# Editing a nanobody against an Aeribacillus HPr domain-containing protein

Target, the HPr domain-containing protein: MKKHEISVYLTKEMEPEYVISLVHEAIKFNSYILFQTKKLQLNAKSVLSMLGFSAFLEGHVVISAEGEDSLEAVKNLQDFLSPKCSKATSLA

Starting nanobody (numbered sequentially, as is the target): QVQLQESGGGLVQPGGSLRLSCAASGDLSRLYAVGWYRQAPGHQRELVAVKAVGGPAFYTESVKGRFTISRDNARKMVYLQMNSLKPEDTAVYYCNAIVSLRGTSDGDLRLYWGQGTQVTVSS

Predicted complex (target, then binder):
């Protein structure tokens, strides 16, 4: 089973419409996808979990995907989330 | 399409209670979830509570144990019972509904919003 992880650093709050769009992006992939923070793990395909705990999607977040399309999944979600990352200082 | 109208806001002292109501109308046959959000001056709108139709509710940490979301399907009403209110709860509260456009999956969801009702908690 393929597994890929990627880290993002989230500095901007997400409006609920954006969270739902993020879930819809995740649903496009067959992989099992988690957003992992210091406090919790969220199923990226669960609208209610992602909305209910979206306040914890801040700072250092690990996106993990397990499945045949796991690499494509993490890359797509990283690209989708880029507007919510710092303006380049998070890469340091 | 769905229309939402909040009521029940007002001025209350710390420790007090309010019950917010949200009347829903329009096509609710594919209602997926209902919720309450709030926005204080200078902040983005933040989740207060969200509840799946026929399923669980989620609450932001600061309101757990004090606020309860509920729904009356027959009357097409969504409620937020707010107890033990604090000055930090002061905000405009918005009802929202999430509707599935296709009716059979989590895909293609749309959010609808009310106009908001002011809650002010002040001594």
């Amino acid at each position: 089973m393929k597994k890929h992880e990627i880290s993002v650093y989230l500095t901007k709050e997400m409006e609920p419409e954006y969270v739902i769009s993020l879930v819809h992006e995740a649903i496009k992939f067959n992989s099992y996808i988690l957003f992992q923070t210091k406090k919790l793990q969220l199923n990226a395909k669960s609208v209610l979990s992602m909305l209910g705990f979206s306040a914890f999607l801040e700072g250092h977040v690990v996106i993990s995907a397990e499945g045949e399309d796991s690499l494509e999944a993490v890359k797509n979600l990283q690209d989708f989330l880029s507007p919510k990352c710092s303006k380049a200082t998070s890469l340091a | 399409q769905v229309q939402l109208q909040e009521s029940g806001g007002g001025l209350v002292q710390p420790g007090g209670s309010l019950r917010l109501s949200c009347a829903a109308s329009g096509d609710l046959s594919r209602l997926y979830a209902v919720g309450w959000y709030r926005q204080a001056p200078g902040h983005q709108r933040e989740l207060v509570a969200v509840k799946a139709v026929g399923g669980p509710a989620f609450y932001t940490e600061s309101v757990k144990g004090r606020f309860t979301i509920s729904r009356d399907n027959a009357r097409k009403m969504v409620y937020l019972q707010m107890n033990s209110l604090k000055p930090e709860d002061t905000a405009v509260y918005y009802c929202n509904a999430i509707v599935s456009l296709r009716g059979t999956s989590d895909g293609d969801l749309r959010l609808y919003w009310g106009q908001g009702t002011q809650v002010t908690v002040s001594s």

All structures and binding effects here are computed predictions, not measurements.

## Candidate 1

Q: Does D108N/L111F, in the nanobody's CDR3 loop, help or hurt predicted binding?

A: It hurts greatly. In the parent, meaning the best design so far, D108 grazes target H24 and L111 rests against target P16, E17 and I20. Phenylalanine may be too bulky there, but the candidate has no reliable pose, and neither edit can be singled out.

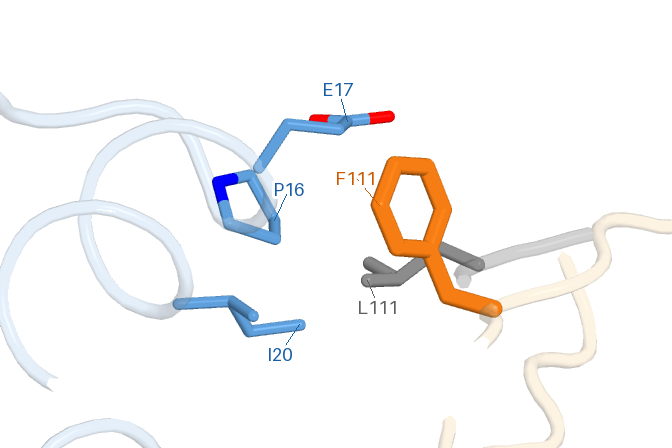
L111F beside target P16, E17 and I20, with the old side chain gray, the new one orange and target residues blue. Dashes in these pictures mark polar contacts in a single prediction; the text goes by what most predictions agree on, which may be fewer bonds.

## Candidate 2

Q: Is A52V/D108G predicted to outperform the parent at binding?

A: No, it underperforms badly. The edits enlarge CDR2's A52, which touches target L48, and remove the acidic side chain near target H24. Without a dependable structure, the cause stays open.

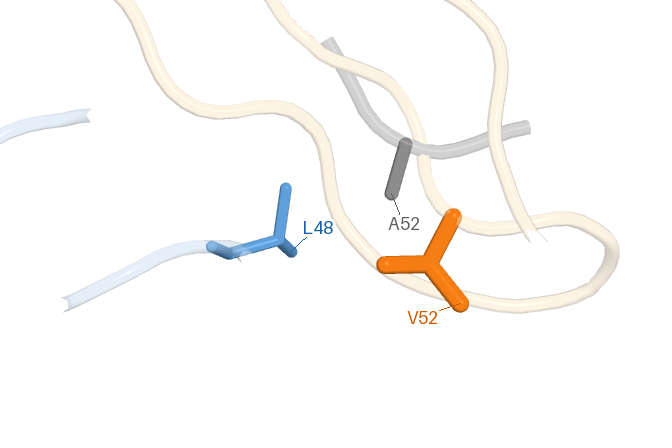
A52V beside target L48.

## Candidate 3

Q: True or false: L109F/L111A strengthens predicted binding.

A: False; modelled binding gets weaker. In CDR3, L109 meets target V47, while L111 covers target P16, E17 and I20. Shifting bulk between them may spoil the fit, though the candidate's placement is uncertain.

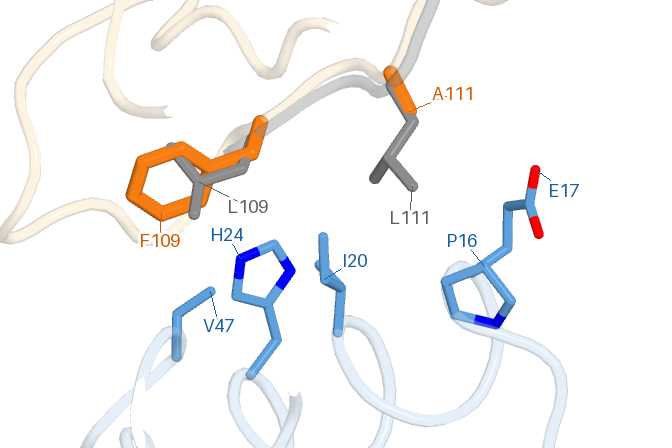
L109F/L111A laid onto the parent's pose, with target P16, E17, I20, H24 and V47.

## Candidate 4

Q: Does S105P/L111V help or hurt modelled binding?

A: It helps, and becomes the parent. The shorter V111 keeps only target E17, while L109 picks up target I20 and framework R45 forms a salt bridge with target E15. Binder V50 leaves target L48. Position 105 makes no lasting contact before or after, although proline may stiffen CDR3. Either edit could be responsible.

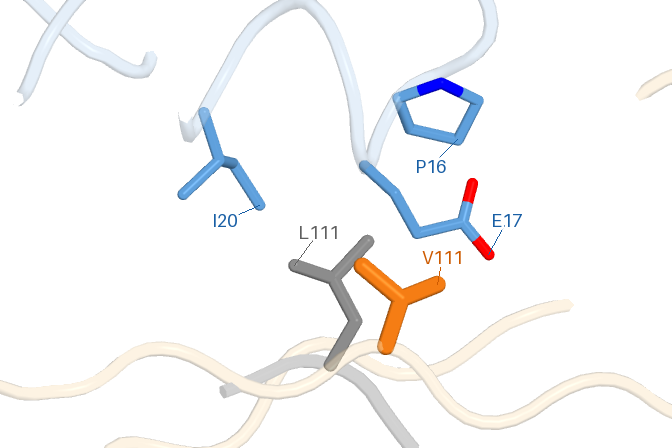
L111V beside target P16, E17 and I20.

## Candidate 5

Q: Is A52V/V53I expected to bind better than the parent?

A: No, far worse. Both CDR2 side chains grow, where A52 touches target L48 and V53 has no consistent partner. Crowding is possible in this parent, but no trustworthy pose confirms it.

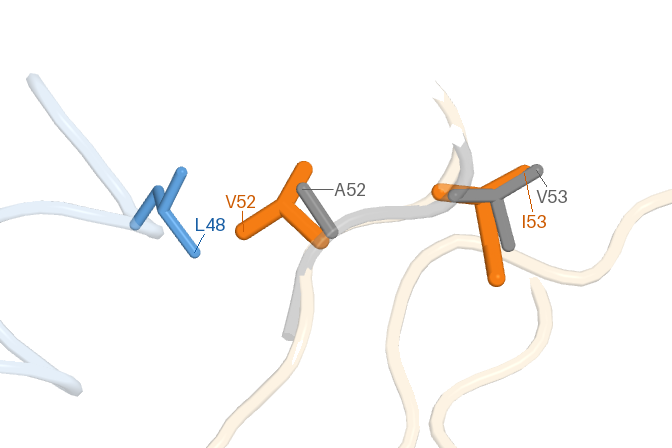
A52V/V53I laid onto the parent's pose, with target L48.

## Candidate 6

Q: True or false: A33Y/F58R strengthens computed binding.

A: False; it is predicted to be much weaker. In CDR1, Y33 reaches target L48, L51 and G52 and hydrogen-bonds to the L48 backbone, where alanine has no stable contact. In CDR2, F58 covers target L48, G52 and F53, whereas R58 lies against F53 and F56. The pose shifts, costing Y32, L47 and A52 of the binder their old contacts. New contacts evidently need not make up for lost ones.

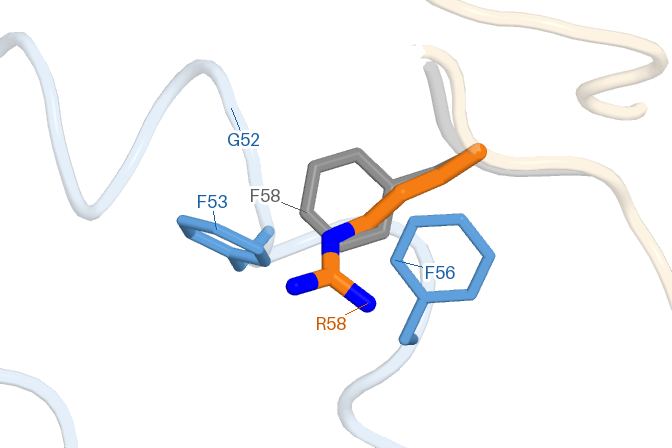
F58R with target G52, F53 and F56, the parent laid onto the new pose.

## Candidate 7

Q: Does A52V/F58R help or hurt predicted binding?

A: It hurts severely. Both parent residues touch target L48, and the F58 ring also lies over target G52 and F53. A flexible, charged arginine may replace that flat surface poorly in this parent, but the new arrangement is unresolved.

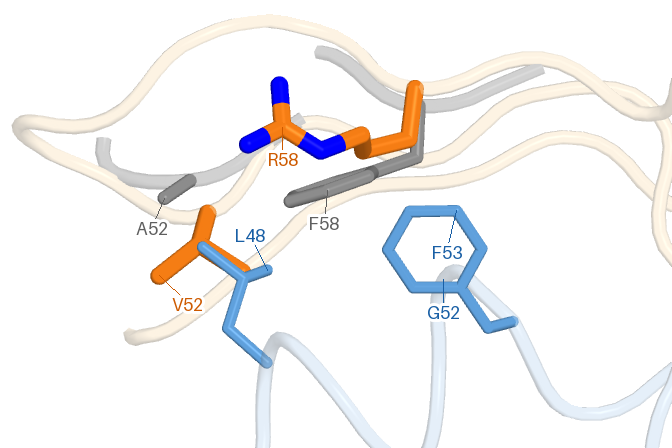
A52V/F58R laid onto the parent's pose, with target L48, G52 and F53.

## Candidate 8

Q: Does F58L/I98T outperform the parent in modelled binding?

A: No, it falls far short. The ring over target G52 disappears, and CDR3's I98, which touches target I20, becomes smaller and more polar. Both changes could erode hydrophobic contact, though no credible pose emerges.

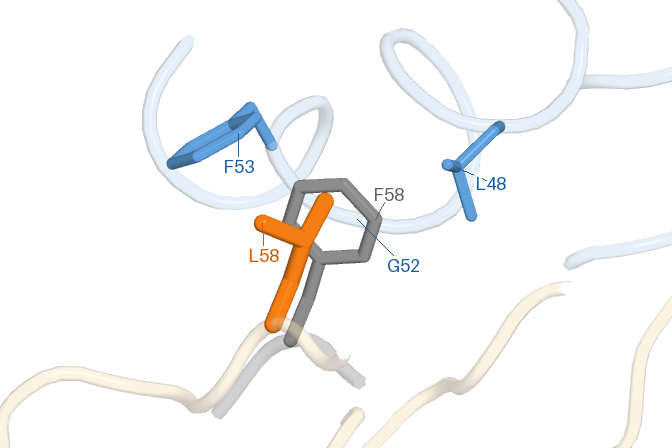
F58L beside target L48, G52 and F53.

## Candidate 9

Q: True or false: F58S/L109V improves predicted binding.

A: False; computed binding drops sharply. Serine removes the ring against target L48, G52 and F53, while valine shortens the side chain spanning target I20 and V47. Lost nonpolar surface is a plausible cause, but the candidate cannot be placed reliably.

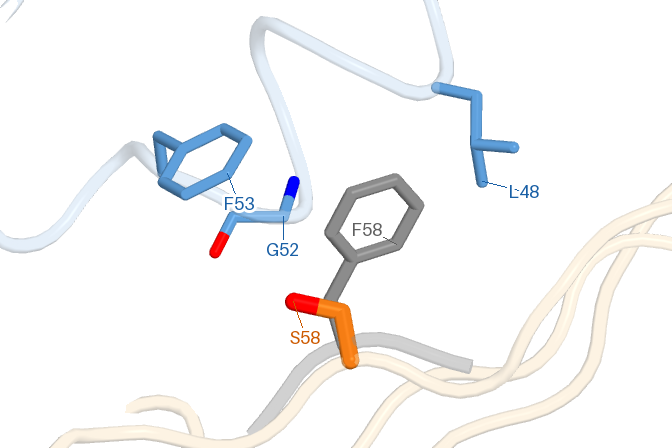
F58S laid onto the parent's pose, with target L48, G52 and F53.

## Candidate 10

Q: Does F58K/V111L help or hurt expected binding?

A: It hurts greatly. K58 keeps the ring's partners and adds target S49, L111 regains target P16 and I20, and the backbone of binder G107 hydrogen-bonds to target H24. However, R45 loses its salt bridge to target E15. That loss, or lysine's charge on a largely nonpolar patch, may outweigh the gains.

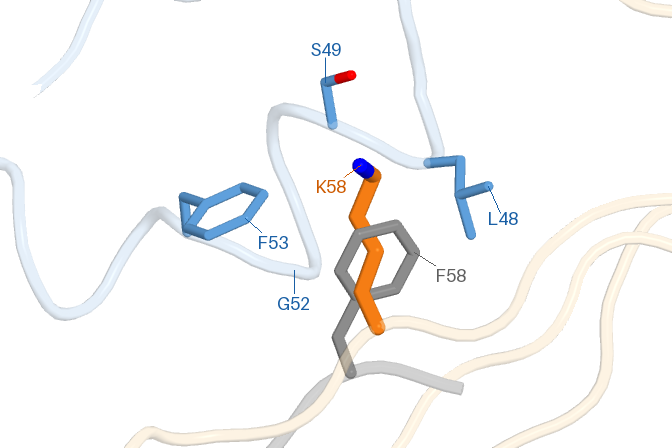
F58K beside target L48, S49, G52 and F53.

## Candidate 11

Q: Is F58W/V111S predicted to outperform the parent?

A: No, it underperforms by a wide margin. Tryptophan enlarges the ring facing target L48, G52 and F53, and serine trims the side chain against target E17. Aromatic character alone may not suffice, but the pose is uncertain and serine could equally be at fault.

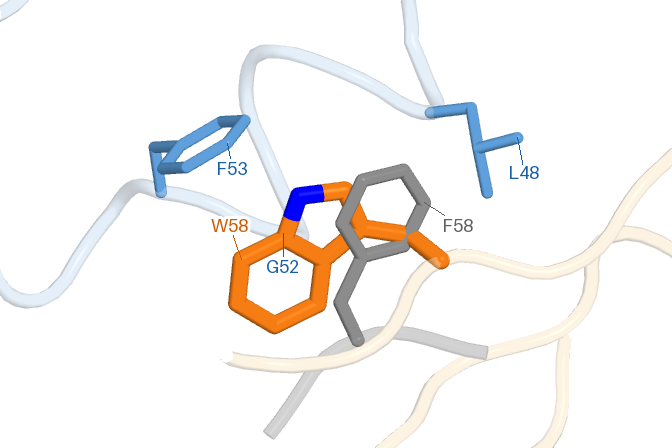
F58W beside target L48, G52 and F53.

## Candidate 12

Q: True or false: G55Q/I98V strengthens modelled binding.

A: True, predicted binding improves, and both edits carry forward. In CDR2, Q55 reaches target L48, G52 and F53, where glycine has no lasting contact. V98 trades target I20 for L51. The nanobody shifts, leaving A52 against target L51 and F58 against target A55 and F56. Glutamine's reach and valine's smaller size may together favor this seating.

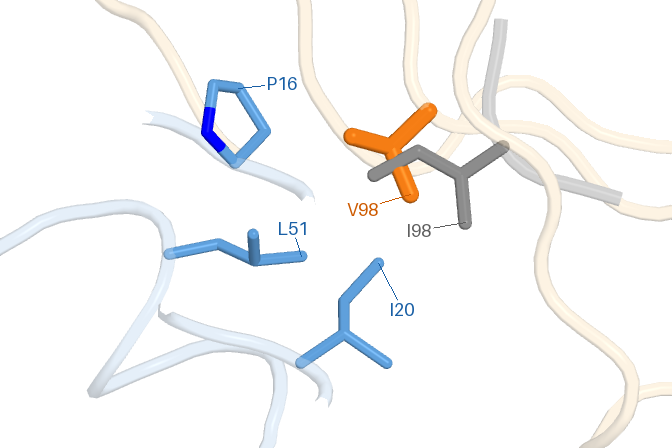
I98V with target P16, I20 and L51.

## Candidate 13

Q: On this parent, does A52V/F58R help or hurt predicted binding?

A: It helps, and becomes the parent. V52 keeps target L51 and adds L48. R58 lies along target F53 and F56 and hydrogen-bonds to the backbone of target G52, while Q55 gains a hydrogen bond to the backbone of target L48. The same pair fares badly in candidate 7, so G55Q/I98V changes its effect, probably by repositioning CDR2.

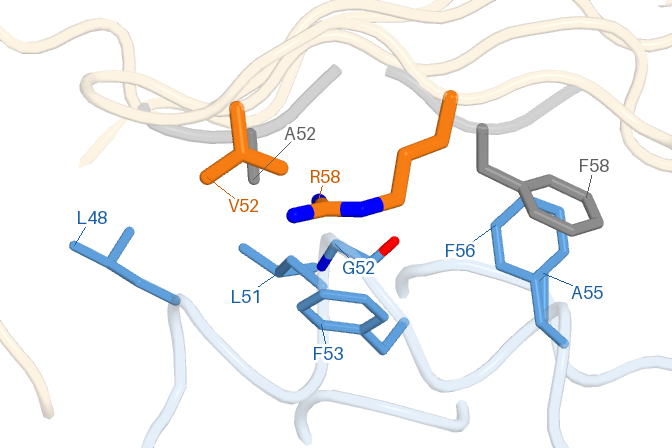
A52V/F58R with target L48, L51, G52, F53, A55 and F56.

## Candidate 14

Q: Does V53M/R58S outperform the parent in computed binding?

A: No, it does far worse. S58 still hydrogen-bonds to the backbone of target G52 but loses F53 and F56, and framework L47 also leaves target F56. M53 gives up valine's contact with target L48. The hydrogen bond seems insufficient without the surrounding packing.

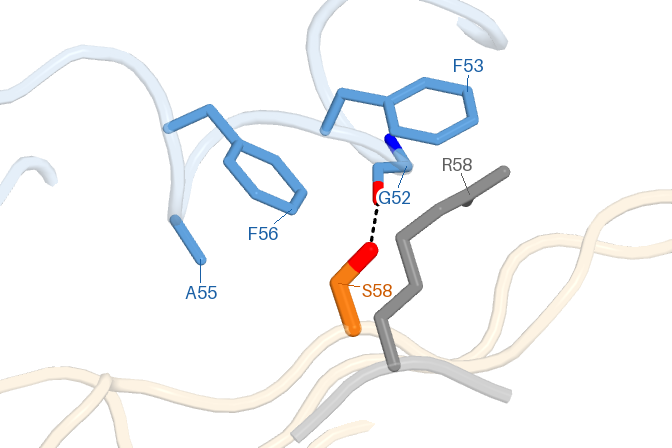
R58S with target G52, F53, A55 and F56.

## Candidate 15

Q: True or false: Y59G/L109G strengthens predicted binding.

A: False; modelled binding is much weaker. CDR2's Y59 only brushes target F56, but L109 bridges target I20 and V47. Glycines remove both side chains and may loosen the loops, although no dependable structure shows this.

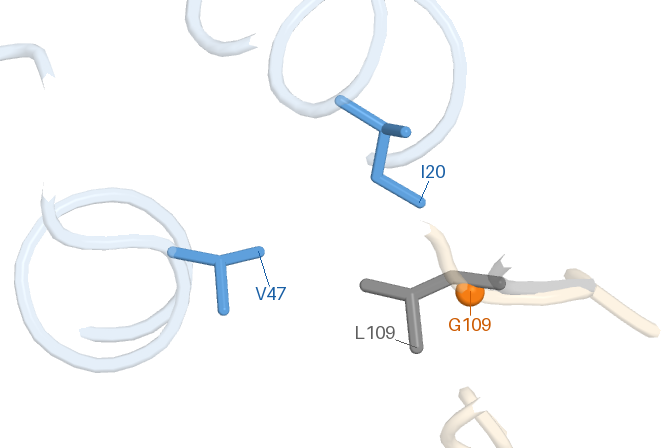
L109G laid onto the parent's pose, with target I20 and V47.

## Candidate 16

Q: Does Y32T/N96F help or hurt modelled binding?

A: Neither, so the parent stays. CDR1's Y32 rests on target V47 and L48, whereas T32 only skims L48 and L51. In CDR3, F96 firms up a glancing contact with target P16. Framework Y37 gains hydrogen bonds to target E13 and the M14 backbone, while R58 loses its bond to target G52. Gains and losses may cancel.

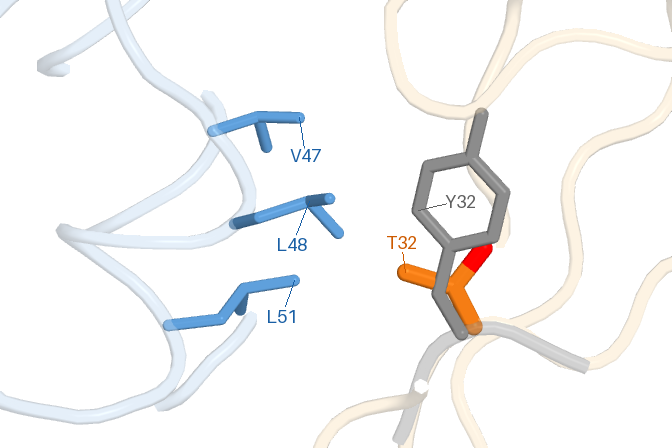
Y32T with target V47, L48 and L51.

## What this target wants

The best design overall: QVQLQESGGGLVQPGGSLRLSCAASGDLSRLYAVGWYRQAPGHQRELVAVKVVGQPARYTESVKGRFTISRDNARKMVYLQMNSLKPEDTAVYYCNAVVSLRGTPDGDLRVYWGQGTQVTVSS

It carries A52V/G55Q/F58R/I98V/S105P/L111V and is predicted to bind far better than the start, with a confidently modelled interface.

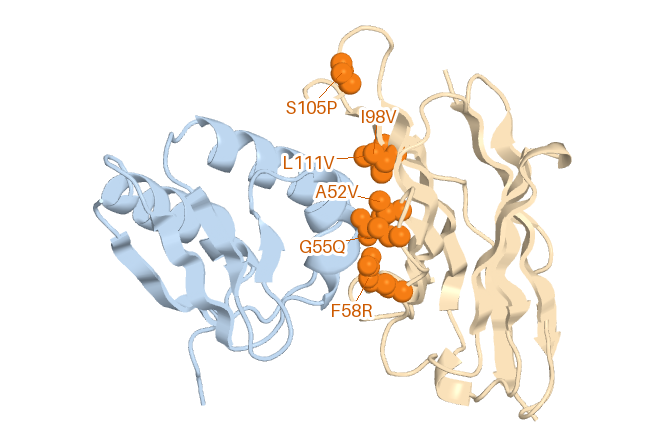
The final complex, with the target pale blue, the binder pale orange and side chains that differ from the start as orange spheres.

The predictions favor hydrophobic cover for target I20, V47, L48 and L51, supplied by the binder's aromatic Y32 and aliphatic V52, V53, V98 and L109. Nearby, they favor long polar side chains that reach the target's helical backbone: Q55 bonds to target L48, and R58 bonds to target G52 while resting against F53 and F56. Framework L47 adds nonpolar contact with target A55 and F56.

Around target E15, P16 and E17, the favored binder offers a compact V111, aromatic Y37 and W113, and a positive R45 paired with E15.

The predictions discourage stripping binder positions 58 and 109 down to small side chains, though that evidence comes from paired edits. They also discourage moving edits between parents untested: V52 and R58 are favored only once Q55 and V98 are in place.